Student: The target is the spore protease YyaC from Syntrophomonadaceae, possibly just one domain of it: MIIVEKHYRQAEAKDALIEALHSNLNLLEREPLFLCIGTDRNILDCFGPLAGTMIREQSPELLVFGSLEHPLHGKNLRQKLKMIKNDHSSGIEIAIDASVGREEELGIIKFRHGPLFPGKALGKRLPAVGEFSIIAMVGIKPEVRNWNSLGQGSITAVYHMARLLADAIVEWNEYRVSSSS

The starting binder is a nanobody: EVQLVESGGGLVQPGGSLRLSCAASGFSLKDILFIGWVRRAPGKGEELVARILPFKGRTSYADSVKGRFTISADISKNTAYLQMNSLRVEDTAVYYCARVRFGPDSSGYRYDYWGQGTLVTVSS

Predicted structure:
Amino acid sequence: MIIVEKHYRQAEAKDALIEALHSNLNLLEREPLFLCIGTDRNILDCFGPLAGTMIREQSPELLVFGSLEHPLHGKNLRQKLKMIKNDHSSGIEIAIDASVGREEELGIIKFRHGPLFPGKALGKRLPAVGEFSIIAMVGIKPEVRNWNSLGQGSITAVYHMARLLADAIVEWNEYRVSSSS
Amino acid sequence: EVQLVESGGGLVQPGGSLRLSCAASGFSLKDILFIGWVRRAPGKGEELVARILPFKGRTSYADSVKGRFTISADISKNTAYLQMNSLRVEDTAVYYCARVRFGPDSSGYRYDYWGQGTLVTVSS
Repeated sequence: MIIVEKHYRQAEAKDALIEALHSNLNLLEREPLFLCIGTDRNILDCFGPLAGTMIREQSPELLVFGSLEHPLHGKNLRQKLKMIKNDHSSGIEIAIDASVGREEELGIIKFRHGPLFPGKALGKRLPAVGEFSIIAMVGIKPEVRNWNSLGQGSITAVYHMARLLADAIVEWNEYRVSSSS
Repeated sequence: EVQLVESGGGLVQPGGSLRLSCAASGFSLKDILFIGWVRRAPGKGEELVARILPFKGRTSYADSVKGRFTISADISKNTAYLQMNSLRVEDTAVYYCARVRFGPDSSGYRYDYWGQGTLVTVSS
């Protein structure tokens, strides 16, 4: 279920994400856990690690898993999730990943109730991640006969989407920690 | 219960100024929330002319009022303000204070609480 969606160039996009996090995350007795899924190996899959790195740099106190140096990807996801749940059993999991879709969705960041399913496009059986999910639409879903549309991601767009999301999470967290003291 | 109470409307000549106030109760302006001023004129839909995130002081304005209107908030008084300068006949409307939300549609605002409105009339 979509809570909000905004194109990263909309002037209100950051404020909408901040308001959505505040209104939908019940954190009275639970810590937020950001699970940033992806690799540093290509433009279409680096959104999560890039966002995770940006969040950690600005708010080192936030529990963020998945960064450019320490990505949370298909080969380590099951093991890492087990460890995270053991260490943070009461946390609210927010999964962050890139996706592909229709051309009109390109550049949209979606905040949703419910998990995401990493590796589904590659036919992999990986565990569902998150109670909530944030998805950046970084590319157009490939059609088998049109290889030129595959990998048409823009590093500039990915960077700006990651920066927008990271800044929103950091600012939202500033309110959270100041209001809890 | 949440209440928003507007005041400060009235009759003013073109080029004049007014300051609107919005006293909030039932919630605190220091929380993560947006408050704004919406106006309605006869035969026209509603227009969000300004909004503020009081905790950070971050503001946004409609193009129709940019440079002439200033929104502000005093968290200690739990009150938001709209300073309206260089008023024009086109600014004549009922002005409502509202708590602003963002909906699932990518372009829309939602207003989950409204005041009763204050009339601003700009005429010679």

Where do they meet?

Tutor: Mainly on helices carrying the target's acidic Asp15, Glu19, Glu171 and Glu174, alongside Ile18, His22 and Tyr175. All three binder CDR loops take part. Numbering is sequential along each chain, not by an antibody scheme. Every structure and binding outcome here is computed from a model of the interface, not measured.

Student: What happens with binder Arg101 to Glu, in CDR3?

Tutor: Computed binding goes down sharply. Arg101 forms a salt bridge with target Glu19 and a hydrogen bond with Ser23, whereas the mutant cannot be placed reliably. Its carboxylate probably repels Glu19. The starting design remains the incumbent, the best so far, on which each edit is made.

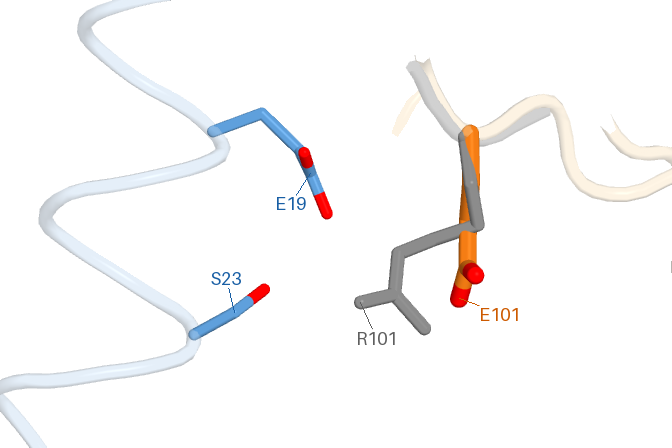
Arg101 to Glu near target Glu19 and Ser23, with the old side chain gray, the new one orange and target residues blue. Dashes in these pictures mark polar contacts in a single prediction; some don't hold up in repeat predictions, and the text doesn't count them.

Student: And its neighbour, Phe102 to Met?

Tutor: That is predicted to be strongly deleterious. The ring rests against target Glu12, Asp15, Ala16 and Glu19, and with methionine no dependable pose emerges. A flexible hydrophobic chain apparently cannot replace the flat ring.

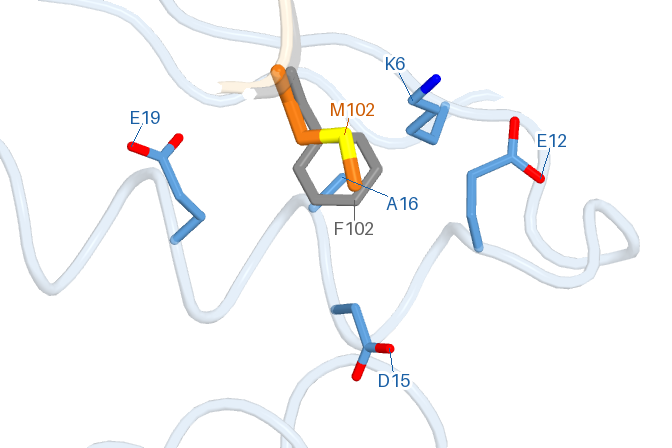
Phe102 to Met near target Glu12, Asp15, Ala16 and Glu19.

Student: What about Phe102 to Gly?

Tutor: This mutant is predicted to bind far more weakly, and its placement is uncertain. Glycine presumably leaves bare the surface that the ring covers.

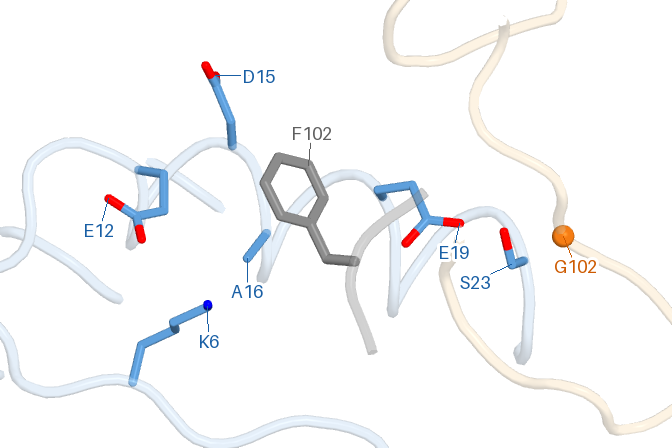
Phe102 to Gly, laid onto the earlier design's pose, near target Asp15, Ala16 and Glu19.

Student: And Phe102 to Glu?

Tutor: Again computed binding goes down steeply, with no trustworthy pose. The edit removes the ring and would put a negative charge among target Glu12, Asp15 and Glu19. Phe102 stays.

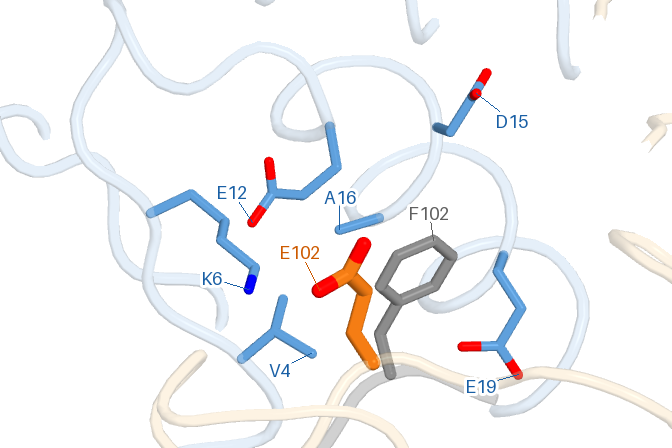
Phe102 to Glu, laid onto the earlier design's pose, near target Glu12, Asp15 and Glu19.

Student: In CDR2, what does Arg58 to Phe do?

Tutor: It is predicted to be highly deleterious. Although close to the target's positive Lys14, Arg58 makes salt bridges with Asp15 and Glu171. Phenylalanine cannot, which may explain why the mutant finds no convincing position.

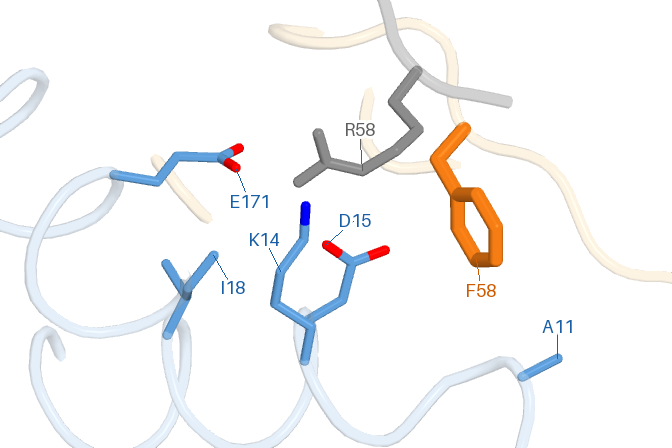
Arg58 to Phe near target Lys14, Asp15 and Glu171.

Student: How about Arg51 to Lys, also in CDR2?

Tutor: Computed binding goes up. Arginine pairs with target Asp15, while lysine forms salt bridges with both Asp15 and Glu12. Its compact charged tip may fit better between those carboxylates. This mutant becomes the incumbent.

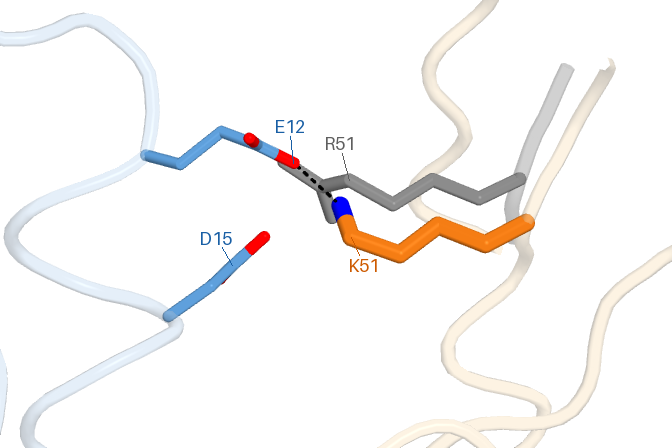
Arg51 to Lys near target Glu12 and Asp15.

Student: What does Arg58 to His give?

Tutor: The mutant is predicted to bind more weakly. Histidine touches target Asp15 and hydrogen-bonds to it, but the salt bridges to Asp15 and Glu171 disappear, probably because it is mostly uncharged. CDR1 contacts also shift, with binder Ile32 replacing Leu33 against target Ile18 and His22.

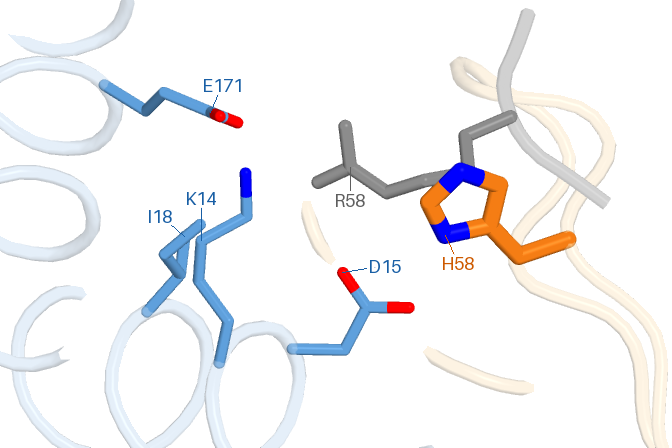
Arg58 to His near target Lys14, Asp15 and Glu171.

Student: And Leu53 to Phe, in CDR2?

Tutor: This edit is predicted to be beneficial. Leucine only grazes target Glu171, whereas phenylalanine lies against Tyr175. That aromatic contact seems to outweigh the loss of binder Tyr109's contact with target Glu12. The incumbent now carries Lys51 and Phe53.

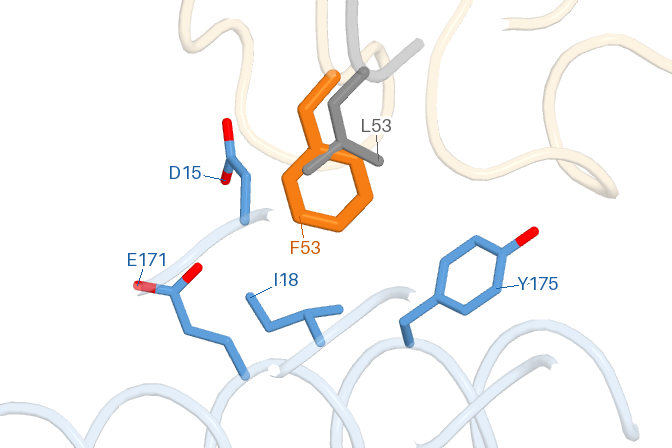
Leu53 to Phe near target Glu171 and Tyr175.

Student: What about nearby Phe55 to Leu?

Tutor: Computed binding goes down. Phe55 spans target Glu174, Tyr175 and Ser178, but leucine reaches only Tyr175. The reduced coverage is the likely cost, even though binder Tyr109 returns to target Glu12.

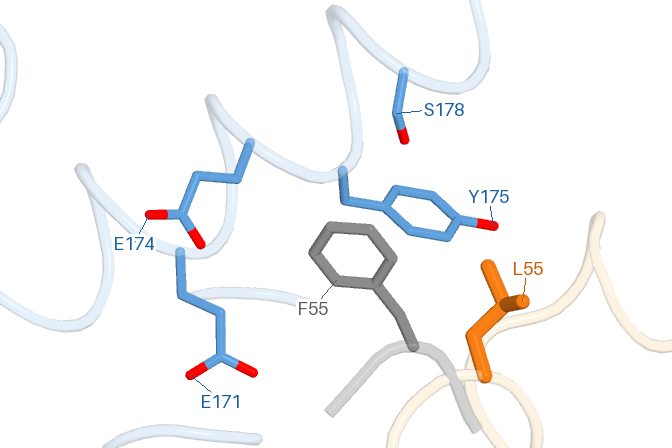
Phe55 to Leu near target Glu174, Tyr175 and Ser178.

Student: How does Arg58 to Leu fare?

Tutor: It is predicted to bind much more weakly. Leucine gives up arginine's salt bridges and merely brushes target Glu171, and binder Lys51 loses its bridge to target Asp15. Together, the edits at 58 suggest a need for positive charge, with polar histidine a partial substitute.

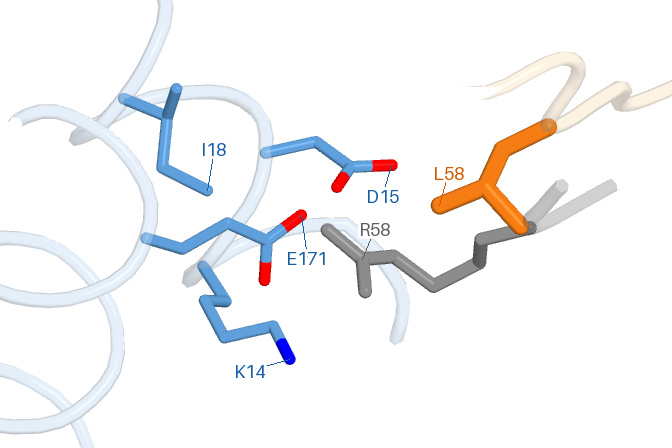
Arg58 to Leu near target Lys14, Asp15 and Glu171.

Student: And Lys56 to Gly, in the same loop?

Tutor: The predicted effect is strongly deleterious. Lys56 lies along target Glu171 and forms a salt bridge with Glu174, while glycine hardly reaches Glu171. Binder Lys51 and Phe53 also lose their respective links to target Asp15 and Tyr175, so glycine may loosen the whole loop.

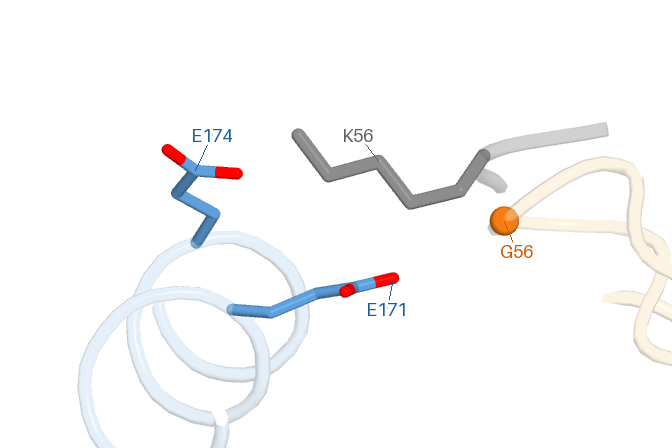
Lys56 to Gly near target Glu171 and Glu174.

Student: What happens with Phe55 to Arg?

Tutor: Computed binding goes down a long way. Arginine keeps contact with target Tyr175 and Ser178 and adds hydrogen bonds to Ser178 and Ser179, but leaves Glu174. These contacts do not readily explain so large a drop, though both edits at 55 suggest a preference for the ring.

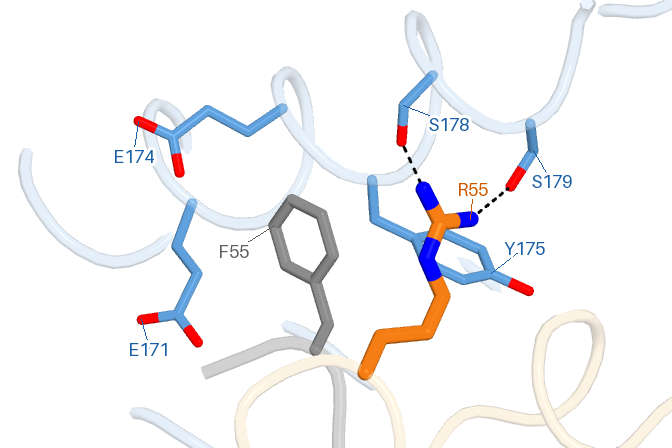
Phe55 to Arg near target Glu174, Tyr175, Ser178 and Ser179.

Student: Back in CDR3, what about Ser106 to Phe?

Tutor: This mutant is predicted to bind more tightly. In the incumbent, serine only skims target Lys6 and Gln10. Phenylalanine settles against Ile3 and Val4 on a strand and Ala16, Glu19 and Ala20 on a helix, and its backbone hydrogen-bonds to Lys6. Burying this largely nonpolar patch probably supplies the gain. Binder Arg101 loses its salt bridge to target Glu19, so that bridge appears dispensable here. Phe106 joins the incumbent.

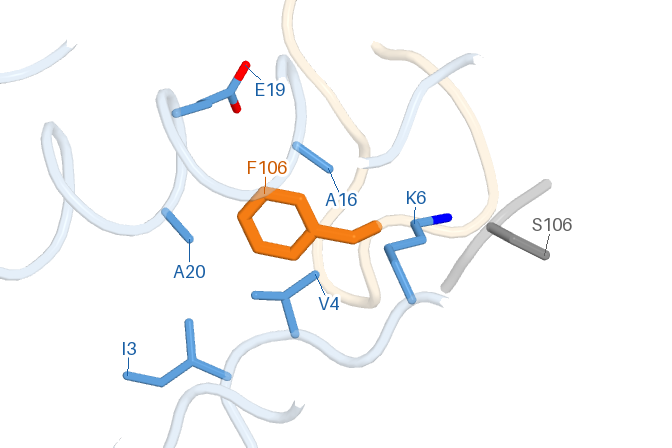
Ser106 to Phe, with the old binder laid onto the new pose, near target Ile3, Val4, Ala16 and Ala20.

Student: In CDR1, what does Leu33 to Val do?

Tutor: It is predicted to be very deleterious. Leu33 now touches target Glu19, His22 and Tyr175, whereas valine, perhaps too short, holds no lasting contact. Binder Ile32 moves against the target instead, but Tyr175 loses its hydrogen bonds with the backbone of binder Asp31 and Ile32, and its contact with Phe53.

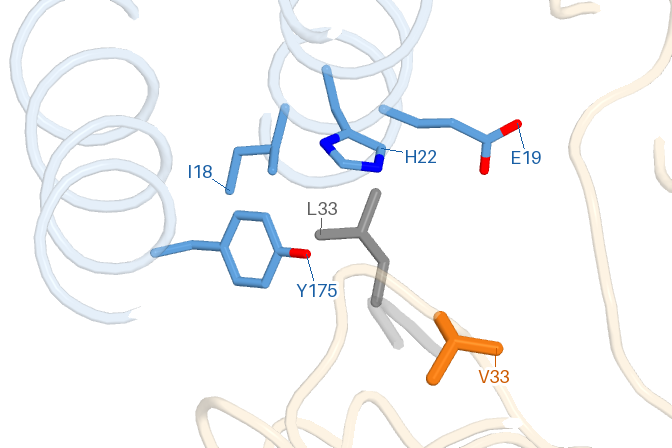
Leu33 to Val near target Glu19, His22 and Tyr175.

Student: And Phe106 to Asn?

Tutor: Computed binding goes down heavily. Asparagine leaves the nonpolar patch and makes only glancing contact with target Glu5, Lys6 and Gln10. Binder Arg101 regains its bridge to target Glu19, apparently without compensating. Like serine, asparagine seems too small and polar for the patch.

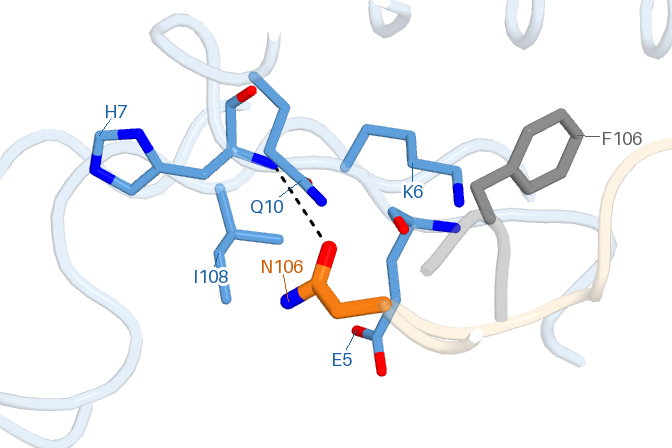
Phe106 to Asn, with the old binder laid onto the new pose, near target Glu5, Lys6 and Gln10.

Student: What about Leu33 to Phe?

Tutor: The mutant is predicted to bind far more weakly. The ring keeps target Glu19 and Tyr175 and trades His22 for Ile18, while binder Lys51 loses its bridges to target Glu12 and Asp15. Extra bulk may shift the binder, so with valine also disfavored, this position seems to need leucine's size and shape.

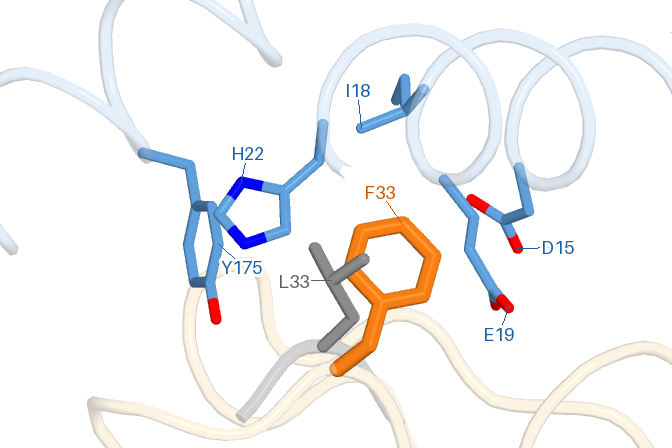
Leu33 to Phe near target Ile18, Glu19, His22 and Tyr175.

Student: Which design is best overall?

Tutor: The one combining Arg51 to Lys, Leu53 to Phe and Ser106 to Phe. It is predicted to bind far more tightly than the start, with a confidently modelled interface: EVQLVESGGGLVQPGGSLRLSCAASGFSLKDILFIGWVRRAPGKGEELVAKIFPFKGRTSYADSVKGRFTISADISKNTAYLQMNSLRVEDTAVYYCARVRFGPDFSGYRYDYWGQGTLVTVSS

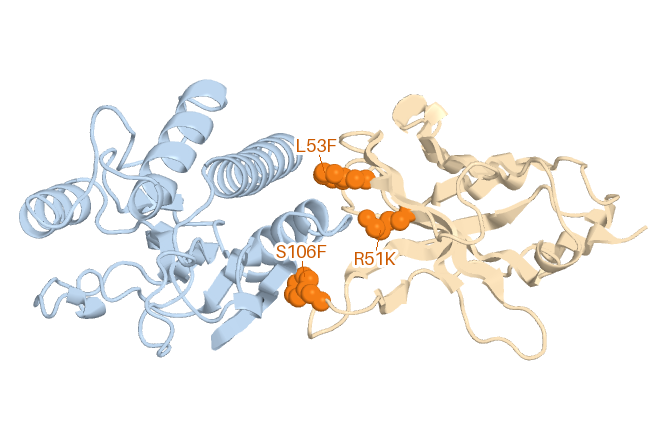
The whole final complex, with the target pale blue, the binder pale orange and side chains that differ from the start as orange spheres.

Student: So what does this target want from a binder?

Tutor: The predictions favor positive side chains facing its acids: binder Lys51 at target Glu12 and Asp15, Lys56 at Glu174, and Arg58 at Asp15 and Glu171. They also favor aromatic rings, with binder Phe53 and Phe55 around target Tyr175, Phe102 over Ala16 and its acidic neighbours, and Phe106 on the patch around Ile3, Val4 and Ala20. Leucine suits binder position 33, beside target His22.

They disfavor acids at binder positions 101 and 102, removing the charged side chains at 56 or 58, replacing the rings at 55, 102 or 106, and shrinking or enlarging Leu33. Positive charge also has to be well placed, since arginine at 55 lowers computed binding even on this acidic surface.